The target was translation initiation factor 2 subunit beta from Candidatus Lokiarchaeota.

Target sequence: MSEEEYTKLLDRAFEKIPEGFHETDRWKIPTARLEFEGKNTLIVNFKEIIENLKRDDKHFIKFILQEVGTAGGIKGNKAILKGKQKLSTIDRLIKNYCEKFVICETCLKPDTVIIKEGRSHLLVCHACGTRHPVKL

Starting nanobody, numbered sequentially along the chain: EVQLVESGGGLVQAGGSLRLSCAASGFTSSINAMTWYRQAPGKEREWVAAISSGGSTNYADSVKGRFTISRDNSKNTVYLQMNSLKPEDTAVYYCNVMILVSEREFGSYWGQGTQVTVSS

Computed backbone of the complex, before any changes:
Amino acid sequence: MSEEEYTKLLDRAFEKIPEGFHETDRWKIPTARLEFEGKNTLIVNFKEIIENLKRDDKHFIKFILQEVGTAGGIKGNKAILKGKQKLSTIDRLIKNYCEKFVICETCLKPDTVIIKEGRSHLLVCHACGTRHPVKL
Amino acid sequence: EVQLVESGGGLVQAGGSLRLSCAASGFTSSINAMTWYRQAPGKEREWVAAISSGGSTNYADSVKGRFTISRDNSKNTVYLQMNSLKPEDTAVYYCNVMILVSEREFGSYWGQGTQVTVSS
Repeated sequence: MSEEEYTKLLDRAFEKIPEGFHETDRWKIPTARLEFEGKNTLIVNFKEIIENLKRDDKHFIKFILQEVGTAGGIKGNKAILKGKQKLSTIDRLIKNYCEKFVICETCLKPDTVIIKEGRSHLLVCHACGTRHPVKL
Repeated sequence: EVQLVESGGGLVQAGGSLRLSCAASGFTSSINAMTWYRQAPGKEREWVAAISSGGSTNYADSVKGRFTISRDNSKNTVYLQMNSLKPEDTAVYYCNVMILVSEREFGSYWGQGTQVTVSS
């Protein structure tokens, strides 16, 4: 994709982002709520986390599963992970995901989107205009 | 206790220049970037320029080539040099930081703003 195409995509995205950030707002990295089903762990607020982060649910769960080293997937509004997982482990991984794929490393604001550039992807910050390559 | 103070605004004729300053104090965490925004009457606040702690800069298309952001880390101060000013640059200019305030929480902090008025 040409540089002009990326500029057009950024301009259109910037124009369409709702003004939702407040002058004094705090932003918190979401935490999980876990329940256990037999030998499995459920992230019961999975949908709320995805909605907060505004990220693809398949990408997010893939990251969690790979980092834990277990199998699992999406189950309705929840995620299921094989094995009994610790809350502290899951919350740390959510934080790691945000630092890598949500929070702009330039301005620390979560006003970001991931866009596709050919076979590559960019993390684009709508608060400061910074663009960073990311590996999905 | 946490403060951002903008200064350097004023009235200037089109084509003129102004230099804005933003002084930061009271922060216990490191500041990764400082950002300038502006808001014209009846319009939404818009991003103008940002500078990272390492000196990397980004600008809105509407100001590229006319505005330069810089920082003095020893004074914890950021500057916005505005050249070739146009009437459409008229706005209240705000500086902003977002910092990590706890393990999982970020705080967004704003100054009071400084008025820039560009007469034709």

All structures and effects on binding described here were computed, not measured in a laboratory.

The first candidate, A33Y+S56R+F106L, appeared highly detrimental to predicted binding. In the parent, Ala33 in CDR1 rested on target Cys107, Ser56 in CDR2 had no steady partner, and Phe106 in CDR3 lay against target Trp27, Ile29, Ile103 and Leu108. The candidate could not be placed reliably, so no contact explained the loss.

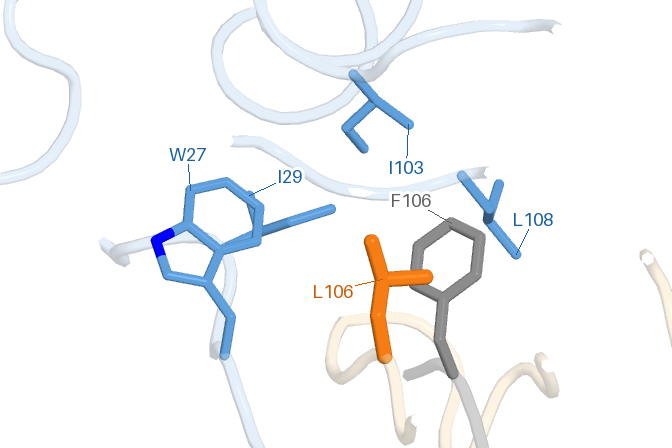
F106L beside target Trp27, Ile29, Ile103 and Leu108, with the old side chain gray, the new one orange and target residues blue. Only one of the repeated predictions is pictured each time, with dashes for its possible hydrogen bonds; the text counts only contacts that most of the models share.

Next came S52T+Y109F, which hurt predicted binding. Binder residue 52 only grazed target Thr106 either way. In CDR3, Tyr109 had brushed target Glu23 and Arg26, whereas Phe109, lacking the hydroxyl, met target Leu10, Ala13 and Phe14 in a shifted pose. Framework Trp47 lost target Ala127 and Gly129, and binder Val101 lost target Arg26, so the new hydrophobic contacts apparently did not repay the old.

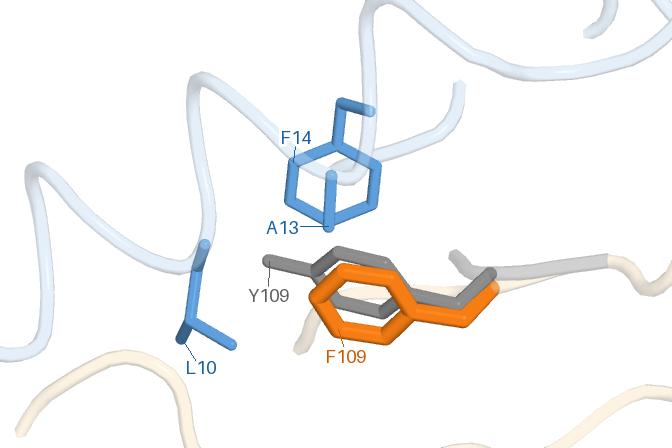
Y109F near target Leu10, Ala13 and Phe14, with the old binder laid onto the new pose.

Relative to the parent, M98A+R104W+F106L, all in CDR3, made the nanobody a better predicted binder. Arg104 had hydrogen-bonded to the target backbone at Ile29, Pro30 and Asp91. Trp104 kept the main-chain bond to Ile29 and lay against target Asp91, Arg92 and Lys95, while binder Glu103 gained a salt bridge to Arg92. An indole plausibly suited those long, basic side chains better than another positive charge did.

The smaller Ala98 kept target Leu108 but let go of Lys109, and Leu106 retained all of the phenylalanine's partners except Ile29. The three mutations were carried forward together as the new parent.

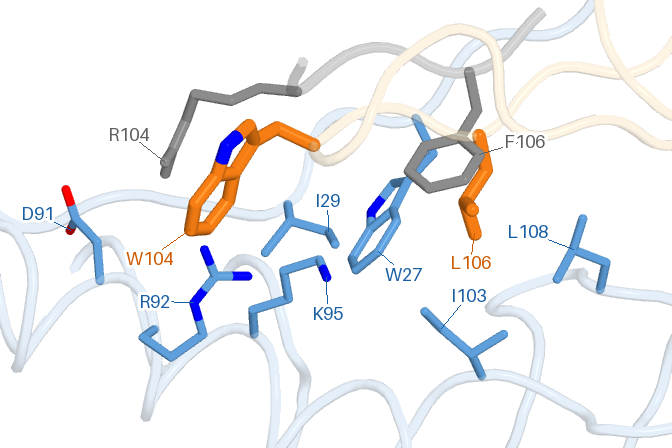
R104W+F106L among target Trp27, Ile29, Asp91, Arg92, Lys95, Ile103 and Leu108, with the old binder laid onto the new pose.

One would expect S52N+L100T+S108W to bind about as tightly as the parent. Binder Asn52 added a hydrogen bond to the backbone of target Glu105, and Trp108 spread over target Asp25 to Trp27 and Leu108 to Pro110. However, Thr100 gave up the leucine's contact with target Leu108, binder Asn96 lost its bond to target Lys109, and the Glu103 salt bridge disappeared. Gains and losses seemed to cancel, and the parent stayed.

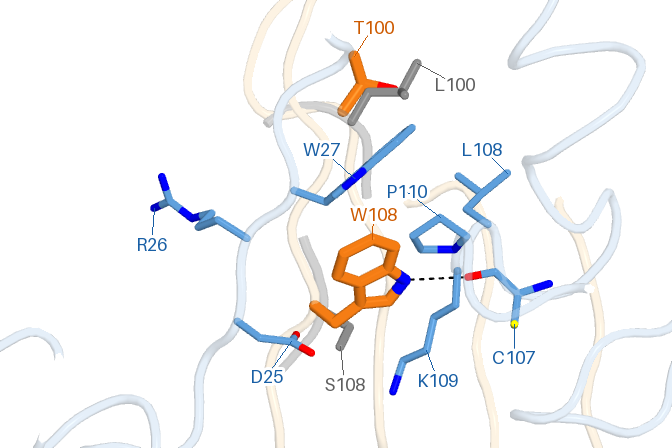
S108W+L100T beside target Asp25 to Trp27 and Cys107 to Pro110.

I31E+A33Y, both in CDR1, appeared beneficial to predicted binding. Ala33 had reached only target Cys107, but the tyrosine ring covered Thr106, Cys107 and Leu108, although binder Asn32 and Leu100 lost their packing against Leu108. Binder residue 31 had no steady partner before or after. Broader coverage of this target loop was therefore the likelier cause, though neither mutation was tested alone. This candidate became the parent.

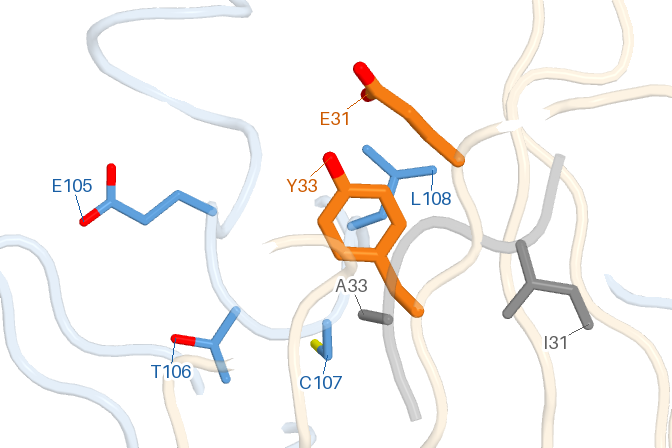
A33Y+I31E beside target Glu105, Thr106, Cys107 and Leu108.

Then there was Y33Q+L106D, which badly hurt predicted binding. No dependable pose emerged. Glutamine removed the ring from the target's Thr106 loop, and aspartate put a charge where leucine had met target Trp27, Ile103 and Leu108. Burying a carboxylate among such hydrophobic groups is usually costly.

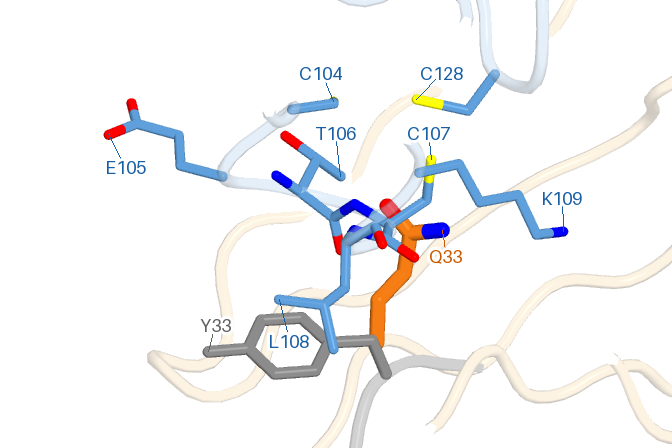
Y33Q near target Cys104 to Lys109 and Cys128, with the variant laid onto the parent's pose.

Compared with the parent, Y33A+W104R made the nanobody a much poorer predicted binder. Both mutations restored starting residues, and the pose shifted. Ala33 again reached only target Cys107. Arg104 recovered hydrogen bonds to the target backbone but left Arg92 and Lys95, suggesting that those bonds could not replace the packing of two aromatic rings.

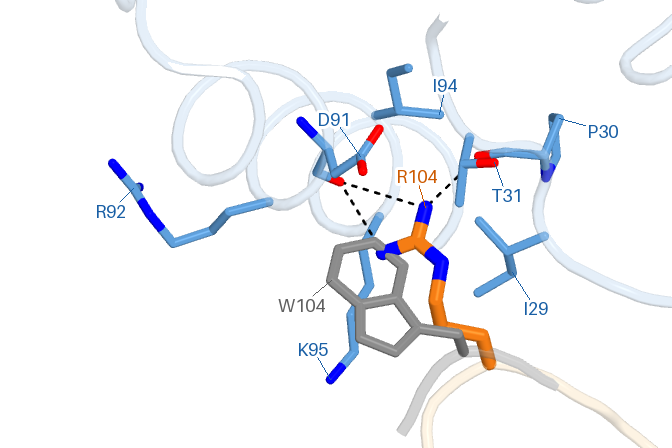
W104R among target Ile29, Pro30, Thr31, Asp91, Arg92 and Lys95.

Y33H+N96R+L100A would be expected to bind far more weakly than the parent. Histidine offered the target's Thr106 loop a smaller, more polar ring, and alanine shortened a CDR3 leucine that only skimmed target Leu108. Binder Asn96 had hydrogen-bonded to target Lys109, which an arginine might repel. Without a trustworthy pose, this remained conjecture.

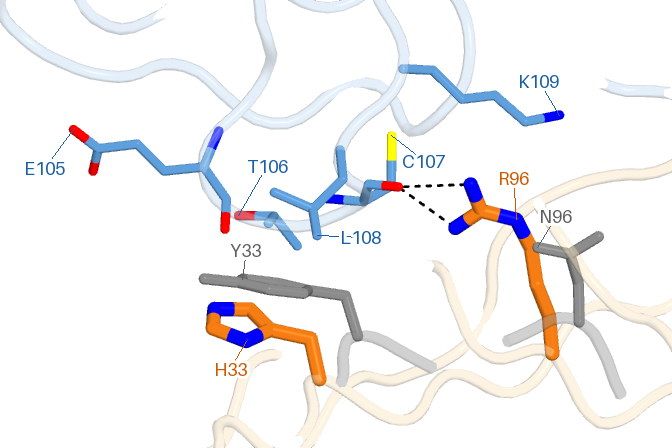
Y33H+N96R beside target Glu105 to Lys109.

Y33F+I51D+A98G appeared strongly detrimental to predicted binding. Phe33 kept the tyrosine's partners and added target Glu105, so lost ring packing was not the explanation. Gly98 retained only a faint touch on target Cys107 and Leu108, and binder Asn58 and Asn96 lost hydrogen bonds to target Cys128 and Lys109. Ile51, which had grazed target Thr106, usually faces a nanobody's core, so aspartate may have unsettled CDR2.

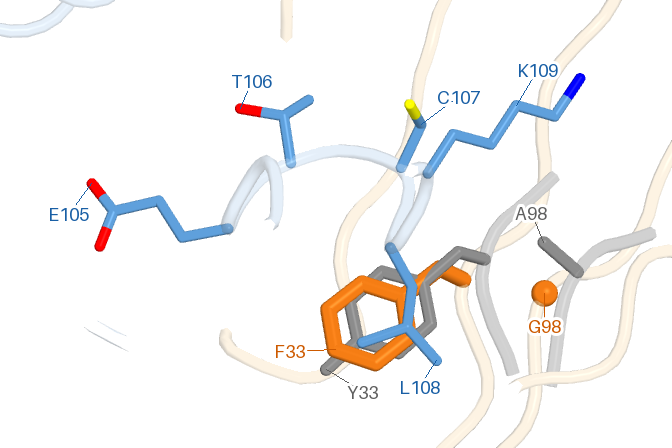
Y33F+A98G beside target Glu105 to Lys109.

Consider next Y33F+N96P+I99P, which severely hurt predicted binding. The model found no convincing pose. Besides losing the Tyr33 hydroxyl, the binder lost the Asn96 amide that engaged target Lys109. Ile99 had scarcely reached target Leu108, but two prolines, with their restricted backbones, could well have distorted CDR3.

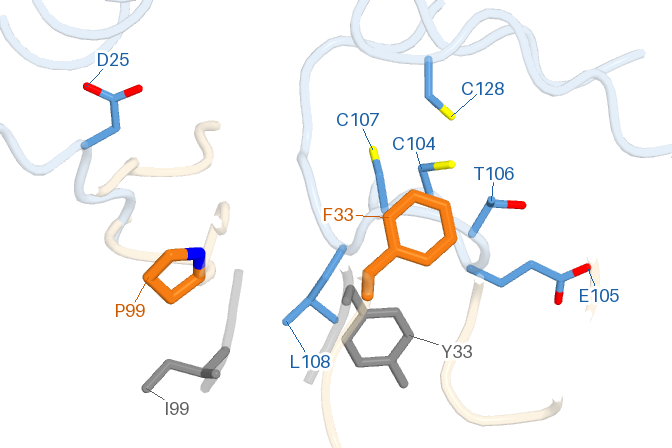
Y33F+I99P near target Asp25, Cys104 to Leu108 and Cys128, with the variant laid onto the parent's pose.

Against the parent, N58D+L106Y gave a far poorer predicted binder. Its placement was uncertain. In CDR2, Asn58 had hydrogen-bonded to the backbone of target Cys128 and Gly129, and aspartate cannot donate such bonds. Tyr106 brought bulk and a hydroxyl to the hydrophobic patch around target Trp27. Either could have been responsible.

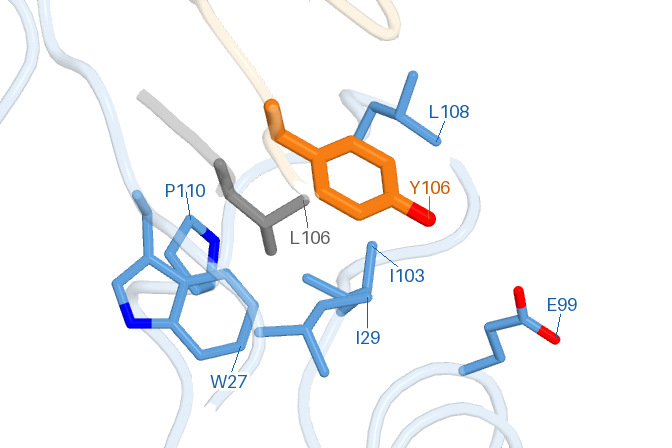
L106Y among target Trp27, Ile29, Glu99, Ile103, Leu108 and Pro110.

One would expect W104R+L106F to bind more weakly than the parent. Arg104 again traded packing on target Arg92 and Lys95 for backbone hydrogen bonds, while Phe106 regained target Ile29. Because Ala98 stayed in place, this reversal supported the value of Trp104 and Leu106 as a pair, without separating them.

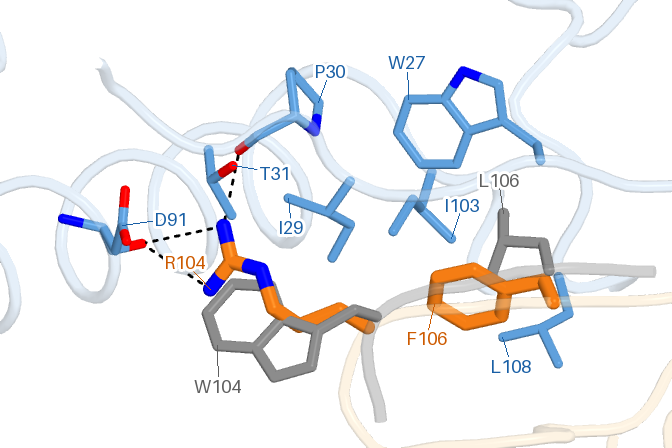
W104R+L106F among target Trp27, Ile29, Pro30, Thr31, Asp91, Ile103 and Leu108.

A50G+I51L+G107S appeared very detrimental to predicted binding. Glycine removed the CDR2 methyl that rested on target Cys128, and leucine reshaped its neighbour. Serine added a side chain where CDR3 ran past target Asp25 and Arg26, perhaps constraining the backbone. With no reliable pose, the cause stayed unresolved.

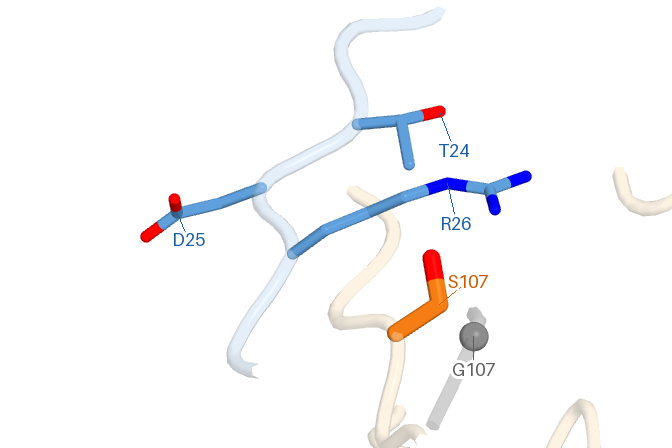
G107S beside target Thr24, Asp25 and Arg26.

That brought up Y33L+A50S+E105D, which greatly hurt predicted binding. No pose could be trusted here either. Leucine replaced the flat ring on the target's Thr106 loop, and serine added polarity against target Cys128. Binder Glu105 had lain along target Arg26 and Lys28, forming a salt bridge to Arg26 that the shorter aspartate might have struggled to keep.

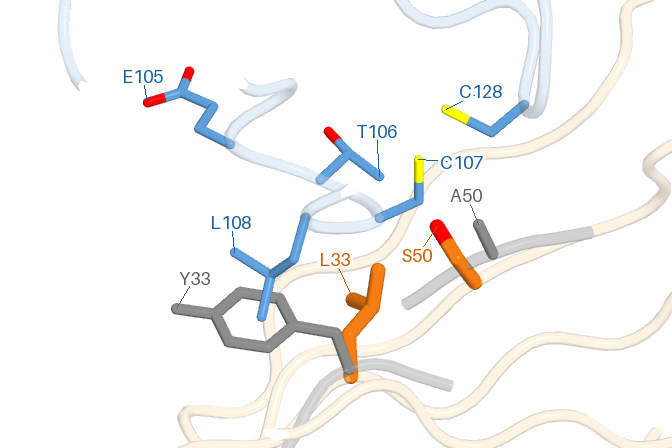
Y33L+A50S beside target Glu105 to Leu108 and Cys128.

Relative to the parent, T35E+L106Y made the nanobody a much poorer predicted binder. In CDR1, Thr35 had only brushed target Cys107 and Ala127, whereas Glu35 formed a salt bridge with target Lys109. Tyr106 kept the leucine's partners and added target Ile29. Yet the pose shifted, with binder Tyr33 losing target Leu108 and binder Trp47 losing target Ala127 and Cys128. The larger side chains may have pushed the interface out of register.

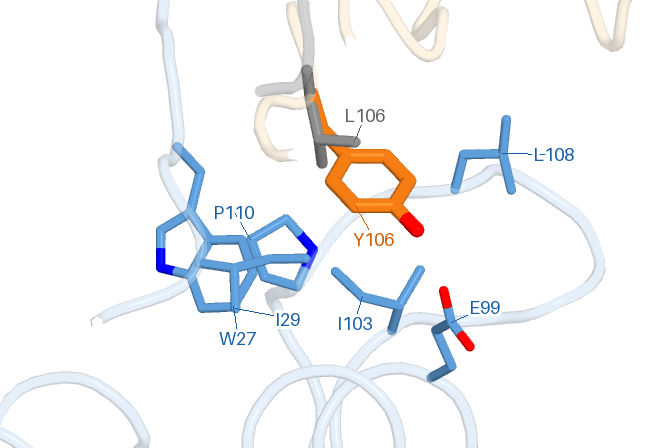
L106Y beside target Trp27, Ile29, Glu99, Ile103, Leu108 and Pro110.

The best design carried I31E+A33Y+M98A+R104W+F106L. It was predicted to bind far better than the start, with a confidently modelled interface.

Final sequence: EVQLVESGGGLVQAGGSLRLSCAASGFTSSENYMTWYRQAPGKEREWVAAISSGGSTNYADSVKGRFTISRDNSKNTVYLQMNSLKPEDTAVYYCNVAILVSEWELGSYWGQGTQVTVSS

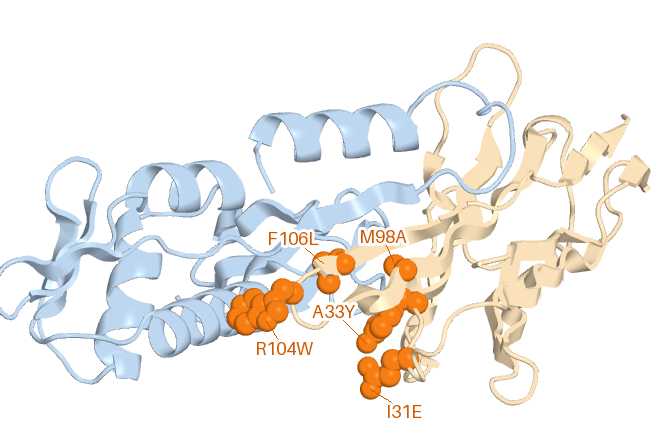
The whole final complex, with the target pale blue, the binder pale orange and side chains that differ from the start as orange spheres.

The predictions favored a CDR3 that paired with the target backbone, through binder residues 104, 106 and 108 opposite target Ile29, Trp27 and Asp25. Along that stretch, they favored tryptophan at 104 against target Arg92 and Lys95, leucine at 106 in the hydrophobic patch, and glutamates at 103 and 105 facing target Arg92 and Arg26. Around target Thr106 to Leu108, they favored the binder's Tyr33 ring with a small Ala98 nearby. Binder Tyr37 and Asn96 supplied hydrogen bonds to target Lys109, while binder Trp47, Ala50 and Asn58 held the target's Cys128 loop.

Disfavored candidates included those with aspartate or tyrosine at binder position 106, arginine restored at 104, prolines in CDR3, or replacements for Tyr33, Asn58 or Asn96. Since mutations always came in groups, these were cautions rather than individual verdicts. New contacts were not enough when established ones were lost in exchange.